Client: The target is glycine cleavage system H protein from Brucella suis biovar 1.

Target sequence: MISMANILFTEDHEWINVENGVATVGITIHAQEQLGDLVFVELPEVGRTVAKGDGVVVVESVKAASDVYAPVDGEVVEVNDAVASDPSLINQAAEGEGWLFKLKLADEGQLTGLLDKAGYEKLIG

Starting binder: SAAAAKRRAQALVRAILREYRAHKDEPGFVLDYTLEKGGRDYPFYLEGPTDDQVLAMTRAVLALI

Modelled complex:
């Protein structure tokens, strides 16, 4: 279950929700609408250390292959195997059950540079 | 094994998608692939494919695993 009160966004159309030092990351409803029907998802290995801006997930539709970037530094602690088995879950529930990976955060101060919901809605028009 | 078949099907799907994106606007473009699974060959063929046909083809490949 993802609490909307803690959700933040990137300019690259990722969402991030932080609870107890662990960030859940996915792509926005806007992003999955732009990509269209997804067929393939490549998830990271658990235990991988990532830096903000690293390509972490690849998603592929007929129209495009796109990277999903780490919104902050951290260590991958969980991936969503349901999405790997059925990428259309992202199209159905991008901001819920279609989450992609979880990071253990190195520095929660990095969250201050991210957009809240209102800022993200302004970005996408 | 089941894991090996899954990796081959996923690799094929990615190849199909990349080939289609690279060549979809070329006249006479064809997708022509075979997936081997369990000693059997499963053919996948589309001539002048549309986005919807490629989506269906890639889902059909994945449905074999």
């Amino acid at each position: 279950m993802i609490s909307m009160a803690n959700i933040l966004f990137t300019e690259d159309h990722e969402w991030i929700n932080v609870e107890n030092g662990v960030a859940t990351v996915g792509i926005t409803i806007h992003a999955q609408e732009q990509l269209g029907d997804l067929v393939f998802v490549e998830l990271p290995e658990v235990g991988r250390t990532v830096a903000k801006g690293d390509g972490v997930v690849v998603v592929e539709s007929v129209k495009a292959a796109s990277d999903v970037y780490a919104p902050v530094d951290g260590e991958v602690v969980e991936v969503n195997d349901a999405v790997a088995s059925d990428p259309s879950l992202i199209n159905q529930a991008a901001e819920g059950e279609g989450w992609l990976f979880k990071l253990k955060l190195a520095d929660e101060g990095q969250l201050t540079g991210l957009l809240d919901k209102a800022g993200y809605e302004k970005l996408i028009g | 094994s089941a894991a090996a078949a899954k990796r081959r099907a996923q690799a094929l799907v990615r190849a199909i998608l990349r080939e289609y994106r690279a060549h979809k606007d070329e006249p006479g473009f064809v997708l022509d692939y075979t997936l081997e699974k369990g000693g059997r060959d499963y053919p996948f063929y589309l001539e002048g494919p549309t986005d919807d046909q490629v989506l269906a083809m890639t889902r059909a490949v994945l449905a074999l695993i």

Consultant: Every structure and outcome here is a model's prediction, not an experimental result.

Client: The first design puts phenylalanine in place of the binder's Ala5, in helix 1, and asparagine in place of Gly48, in a loop. Neither original residue steadily touches the target. Does the variant hold on as well as before?

Consultant: Yes, and it is predicted to do even better, so it becomes the incumbent. Neither new residue makes steady contact, which suggests an indirect effect that I can't assign to either. Elsewhere, binder Lys6 gains a hydrogen bond to target Ser85, binder Gln10 leaves target Phe40 to hydrogen-bond with the Ala84 backbone, and binder Val13 settles against target Val39.

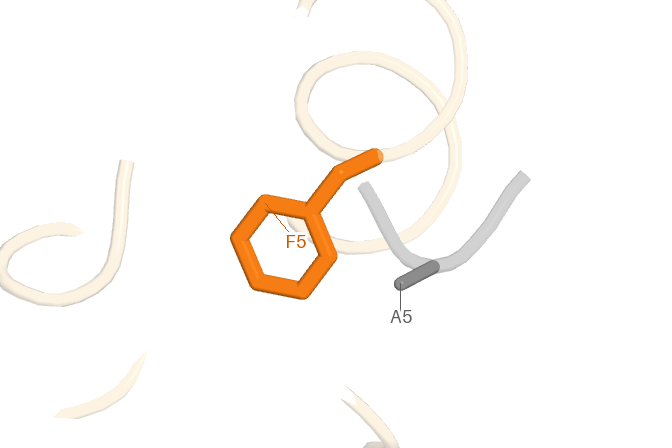
Phenylalanine (orange) in place of Ala5 (gray), with no target residue, otherwise blue, near enough to draw. Dashes in these pictures mark polar contacts in a single prediction; the description keeps to bonds found in a majority of the models.

Client: Next is arginine in place of Ala56, a helix 2 residue without steady target contact. This design and the incumbent bind about equally: true or false?

Consultant: True, about equally in the predictions, so the incumbent stays. Arginine finds no lasting partner either.

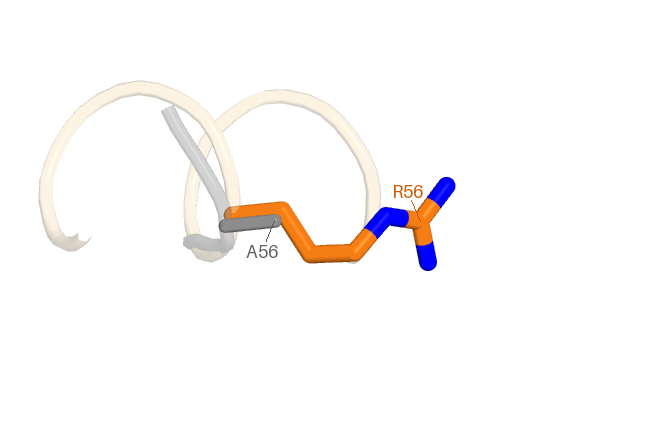
Arginine in place of Ala56, with no target residue close enough to show.

Client: Binder Lys6 bonds to target Ser85, and binder Val54, in helix 2, rests against target Val62. Is binding lower or higher with glutamine in place of Lys6 and leucine in place of Val54?

Consultant: Neither; predicted binding is essentially the same, and the pair isn't kept. Leucine preserves the nonpolar contact, while glutamine only grazes the target's Ala84 and Ser85. The lysine's hydrogen bond seems dispensable, at least in this pairing.

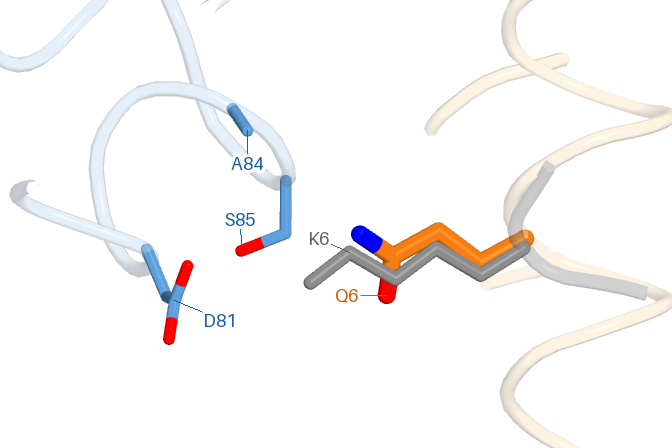
Glutamine in place of Lys6, beside target Asp81, Ala84 and Ser85.

Client: In helix 1, Gln10 bonds to the target's Ala84 backbone. Arg21 forms a salt bridge with target Glu60, bonds to the Ser61 backbone and touches Val62 and Ala64. Would I regret ordering leucine in place of Gln10 with isoleucine in place of Arg21?

Consultant: Probably; predicted binding gets far worse. The binder has no reliable placement, so I can't describe new contacts. Both mutations remove hydrogen-bonding side chains, but their effects can't be separated here.

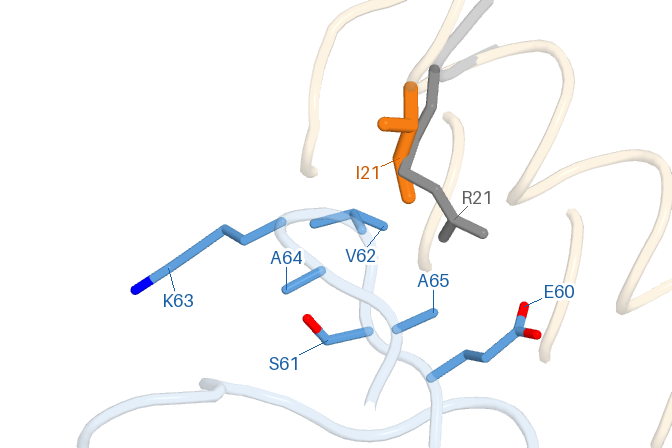
Isoleucine in place of Arg21, with the target stretch from Glu60 to Ala65.

Client: Arg7, in the binder's helix 1, has no steady target contact. So if I introduce lysine in place of Arg7, does binding go down?

Consultant: No, it is predicted to go up. This design becomes the incumbent, carrying Lys7 along with Phe5 and Asn48. Lysine keeps the positive charge and also lacks a steady partner, so the contacts don't explain the gain.

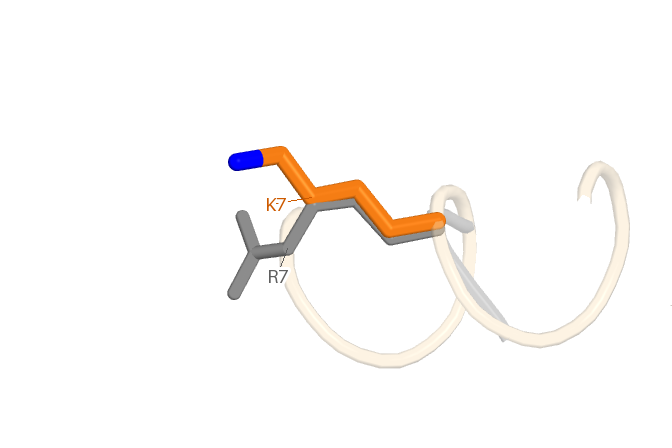
Lysine in place of Arg7, with no target residue within drawing range.

Client: Take alanine in place of Gln10, the partner of target Ala84, and isoleucine in place of Leu62, which meets target Val39 from helix 2. Does this design hold on as well?

Consultant: No, it is predicted to hold on far less well. Ala10 touches target Phe40, and Ile62 still meets Val39. However, binder Val13 and Leu17 lose Val39, and Lys6 loses its bond to target Ser85. Alanine can't replace glutamine's hydrogen bond and isoleucine branches differently, so either could be responsible.

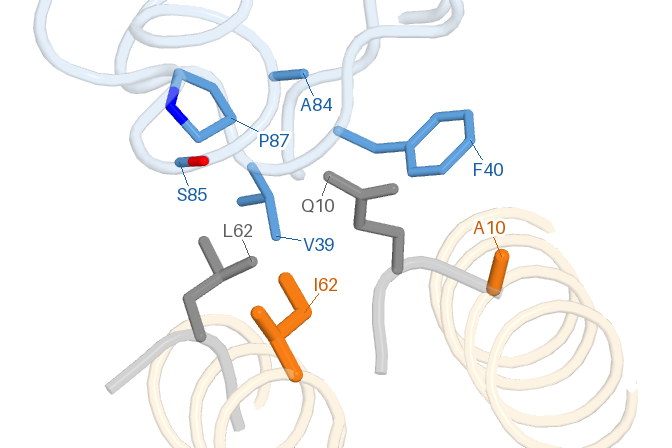
Alanine in place of Gln10 and isoleucine in place of Leu62, near target Val39, Phe40 and Ala84.

Client: Now tryptophan in place of Arg14 and isoleucine in place of Val54. Arg14, in helix 1, touches target Phe40 and forms salt bridges with Glu42 and Glu60; Val54 meets target Val62. This binds about like the incumbent: true or false?

Consultant: False; modelled binding is worse. The new residues keep Phe40 and Val62, but both salt bridges disappear and, among other shifts, binder Leu17 loses target Val62. The missing charge is a plausible cause, though it isn't isolated.

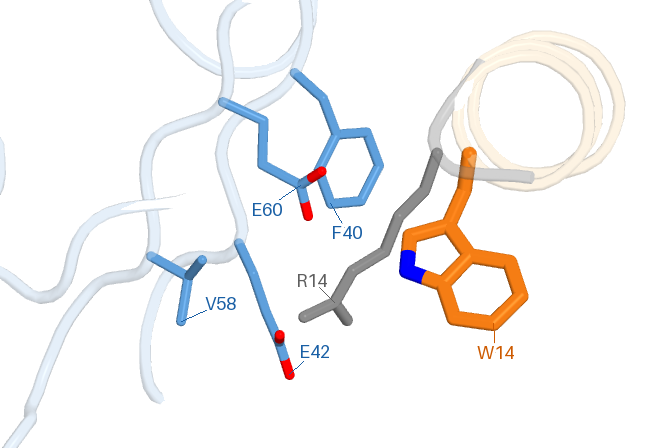
Tryptophan in place of Arg14, near target Phe40, Glu42 and Glu60.

Client: Is binding lower or higher with asparagine in place of Lys6, which bonds to target Ser85, and isoleucine in place of Leu62, against target Val39?

Consultant: Far lower, by prediction. Ile62 keeps its contact, but Asn6 has no steady partner and binder Gln10 loses its bond to target Ala84. Asparagine may be too short, though the isoleucine is also suspect.

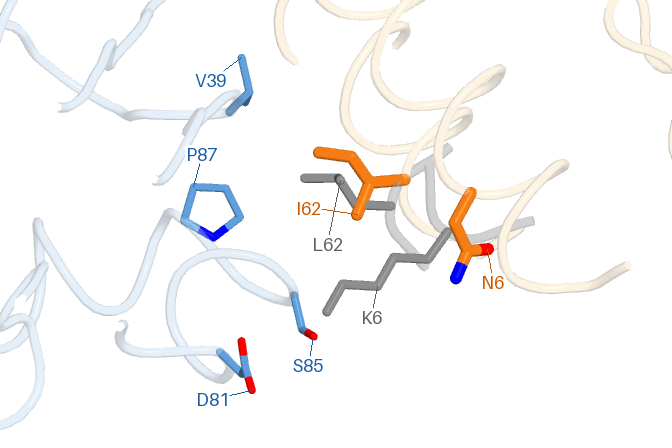
Isoleucine in place of Leu62 and asparagine in place of Lys6, near target Val39 and Ser85.

Client: Binder Leu55, in helix 2, lies against target Asp37 and Val62. Would I regret lysine in place of Leu55?

Consultant: Probably; computed binding gets worse. Lysine forms a salt bridge with target Asp37 and touches Val39 and Val62, but binder Lys6 and Gln10 lose their hydrogen bonds. The new pairing may pull helix 1 out of position.

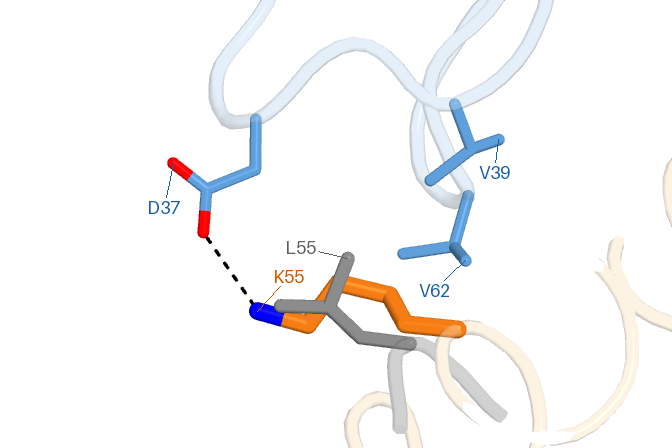
Lysine in place of Leu55, with target Asp37, Val39 and Val62.

Client: If I introduce tyrosine in place of Leu62, the neighbor of target Val39, does binding go down?

Consultant: Yes, it is expected to drop. Tyrosine hydrogen-bonds to the Val39 backbone and reaches target Ser85 and Pro87, yet binder Thr58 loses Val39 and binder Leu17 loses target Glu60. Accommodating the ring seems to cost more than it brings.

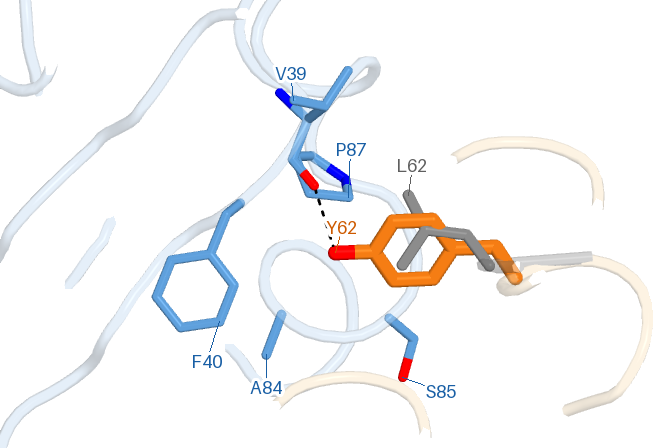
Tyrosine in place of Leu62, beside target Val39, Ser85 and Pro87.

Client: Arg21 pairs with target Glu60 and contacts Ser61, Val62 and Ala64. With serine in place of Arg21, does the binder hold on as well?

Consultant: Yes, just as well in the predictions, and the incumbent stays. Serine makes no lasting contact, but binder Lys6 gains a salt bridge to target Asp81, and binder Arg14 leans against Glu60. These may compensate, or Arg21 may contribute less than its contacts suggest.

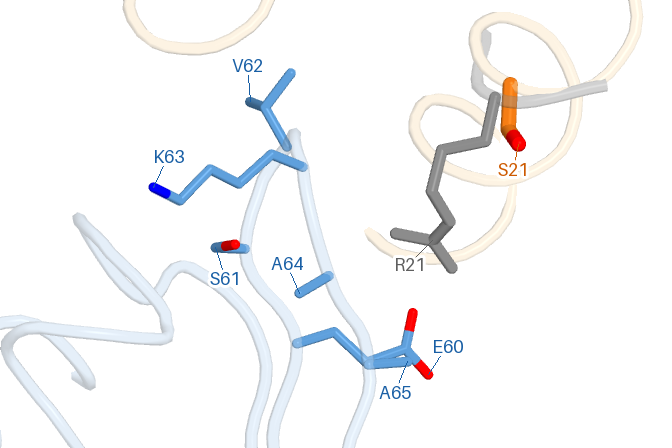
Serine in place of Arg21, facing target Glu60 through Ala65.

Client: Ala63, in helix 2, has no steady target partner. Arginine in place of Ala63 leaves binding about equal: true or false?

Consultant: True, as modelled, so it isn't kept. Arginine doesn't steadily engage the target either, which probably explains the tolerance.

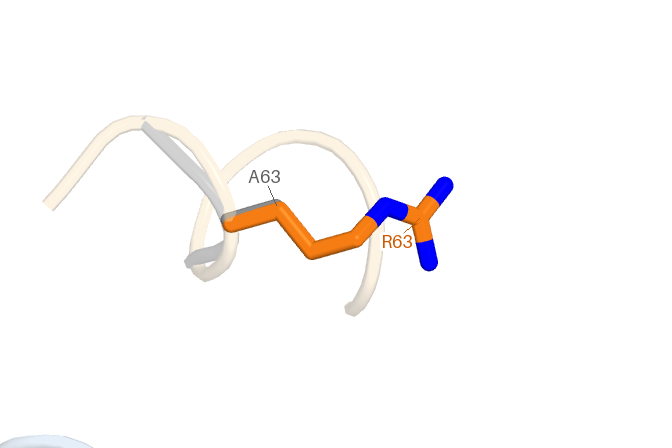
Arginine in place of Ala63, with no target residue near enough to draw.

Client: Is binding lower or higher with glutamate in place of Arg14, which touches target Phe40 and bridges Glu42 and Glu60?

Consultant: Predicted binding is far lower. Glu14 still touches Phe40, but puts a negative charge beside both target glutamates. Attraction has likely turned into repulsion.

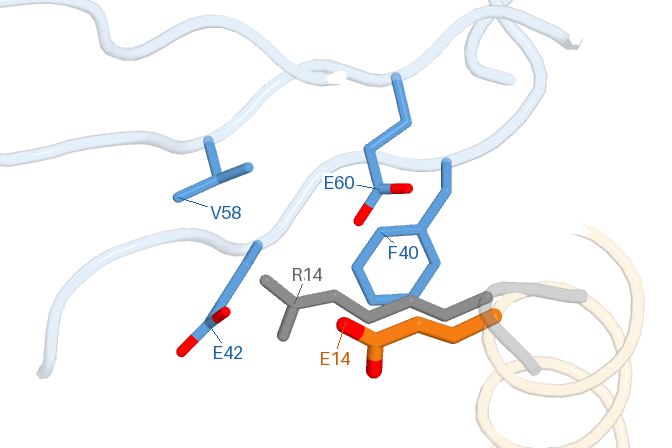
Glutamate in place of Arg14, beside target Phe40, Glu42 and Glu60.

Client: Would I regret arginine in place of Lys6 with leucine in place of Gln10? The originals bond to target Ser85 and Ala84, respectively.

Consultant: Probably; modelled binding gets worse. Arg6 only brushes Ala84, and Leu10 rests on target Phe40. Binder Val13 loses target Val39, and binder Arg59 loses its salt bridge with target Asp37. Either mutation could have shifted the fit.

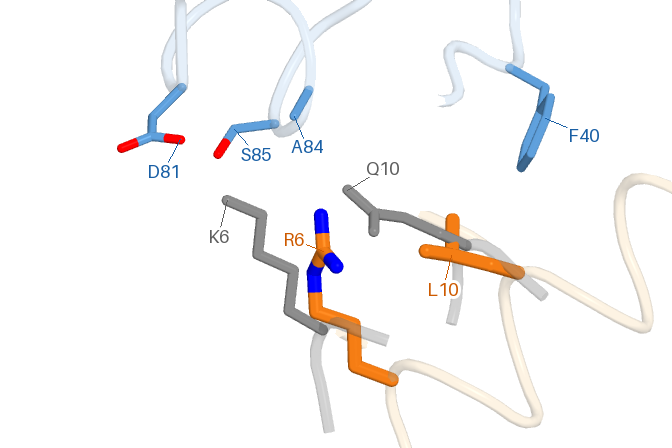
Leucine in place of Gln10 and arginine in place of Lys6, near target Phe40, Ala84 and Ser85.

Client: Leu17, in helix 1, touches target Val39, Glu60, Ser61 and Val62, while Arg21 bonds to Glu60 and Ser61. With tyrosine in place of Leu17 and leucine in place of Arg21, does binding go down?

Consultant: Yes, it drops sharply in the predictions, leaving no trustworthy bound arrangement. Since serine is tolerated at position 21, I suspect the bulky tyrosine, but leucine there isn't tested alone.

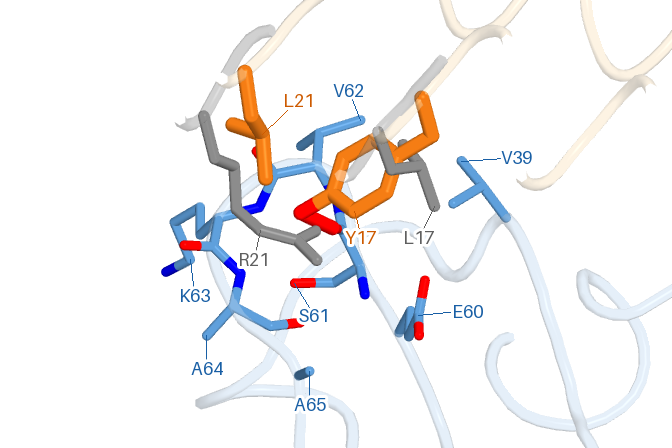
Tyrosine in place of Leu17 and leucine in place of Arg21, near target Val39, Glu60 and Val62.

Client: What about just methionine in place of Gln10, the partner of target Ala84? Does it hold on as well?

Consultant: No, its predicted hold is far weaker. Methionine lies against target Phe40, while binder Lys6, Val13 and Leu17 each give up a contact. It is close to glutamine in size but lacks the amide, suggesting that the hydrogen bond positions the helix.

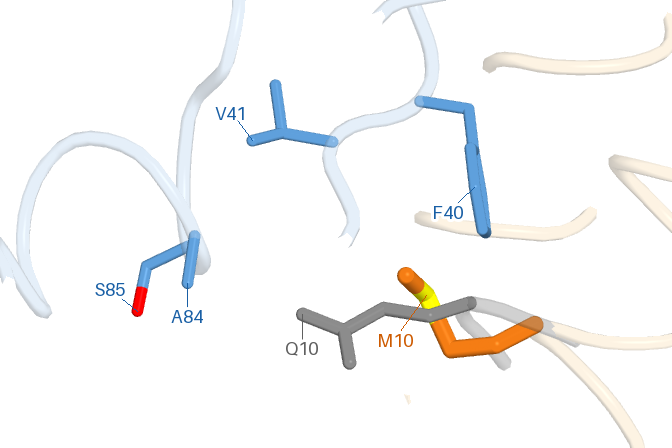
Methionine in place of Gln10, with target Phe40, Ala84 and Ser85.

Client: Take histidine in place of Lys6, which bonds to target Ser85, and tyrosine in place of Val54, which touches target Val62. Binding stays about equal: true or false?

Consultant: False; computed binding is far worse, and the binder's placement is too uncertain to read contacts. Tyrosine may crowd the valine's space, or histidine may be a poor substitute for lysine.

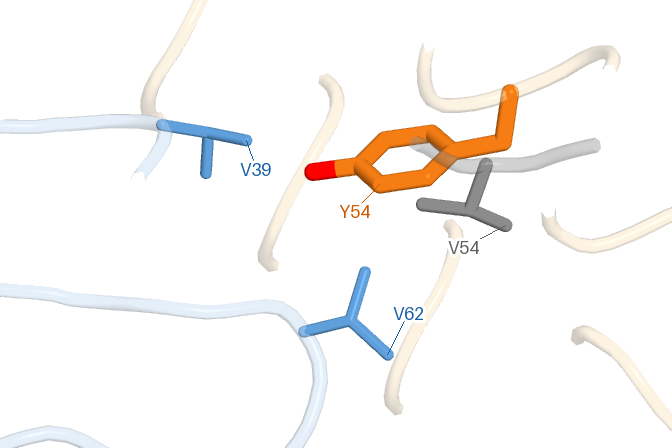
Tyrosine in place of Val54, near target Val39 and Val62.

Client: Is binding lower or higher with only serine in place of Lys6, the partner of target Ser85?

Consultant: Far lower, as modelled. Ser6 has no steady contact, binder Gln10 loses its hydrogen bond, and binder Val13 and Thr58 leave target Val39. Given that glutamine is tolerated alongside Leu54, reach may matter here, though the arginine design suggests that length is no guarantee.

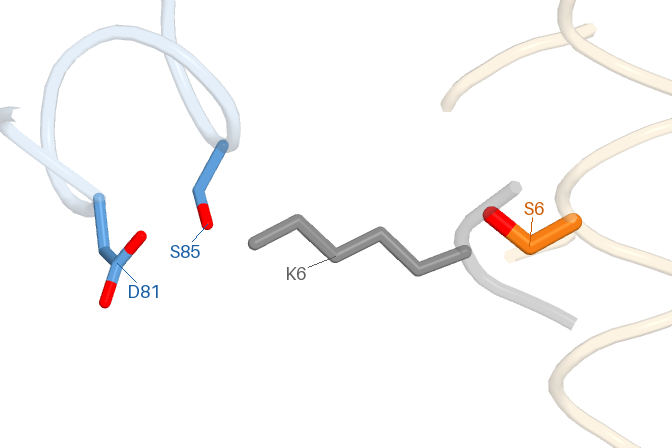
Serine in place of Lys6, with target Asp81 and Ser85.

Client: Would I regret leucine in place of Gln10, bonded to target Ala84, with phenylalanine in place of Leu62, against target Val39?

Consultant: Probably; predicted binding gets far worse. Leu10 meets target Phe40, and Phe62 trades Val39 for target Ser85 and Pro87. Binder Lys6, Val13 and Arg59 also lose interactions. Other mutations at each position are unfavorable alone, so both may contribute.

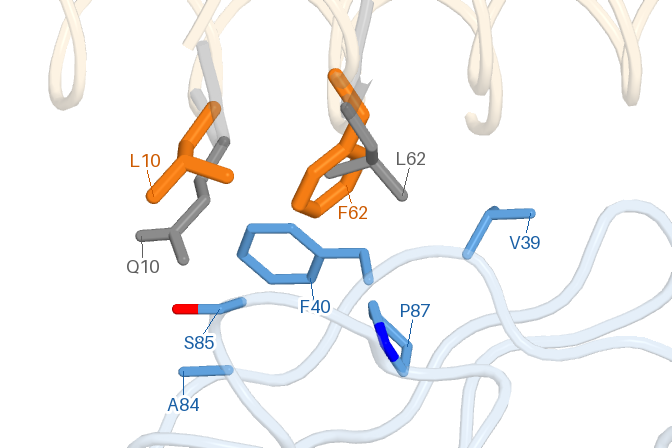
Phenylalanine in place of Leu62 and leucine in place of Gln10, near target Val39, Phe40, Ser85 and Pro87.

Client: Which design is best overall?

Consultant: The incumbent with Phe5, Lys7 and Asn48. It is predicted to bind far better than the start, although none of those residues steadily touches the target.

Final binder: SAAAFKKRAQALVRAILREYRAHKDEPGFVLDYTLEKGGRDYPFYLENPTDDQVLAMTRAVLALI

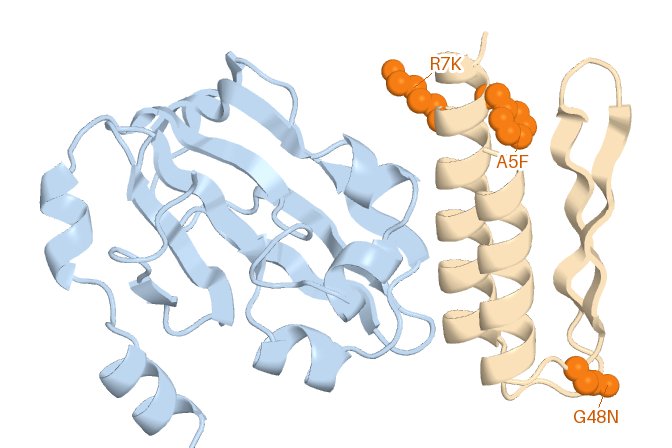
The final complex, with the target pale blue, the binder pale orange and the changed side chains as orange spheres.

Client: So what does this target want from a binder?

Consultant: The predictions favor a largely nonpolar surface over two target valines. Binder Val13, Leu17, Thr58 and Leu62 cover target Val39, while binder Leu17, Tyr20, Asp51, Val54 and Leu55 surround target Val62. Moderately sized aliphatic side chains look safest at binder positions 17, 54, 55 and 62.

Around that patch, they favor glutamine at 10 for the target's Ala84 backbone, positively charged arginine at 14 for its Glu42 and Glu60, and a long polar side chain such as lysine at 6 for its Ser85. Binder Arg59 and Arg21 add salt bridges, though Arg21 can give way to serine.

They disfavor negative charge at 14, nonpolar residues at 10 and short side chains at 6. They also argue against bulky rings at 17, 54 or 62, although only position 62 is tested that way alone, and against new contacts that displace existing ones.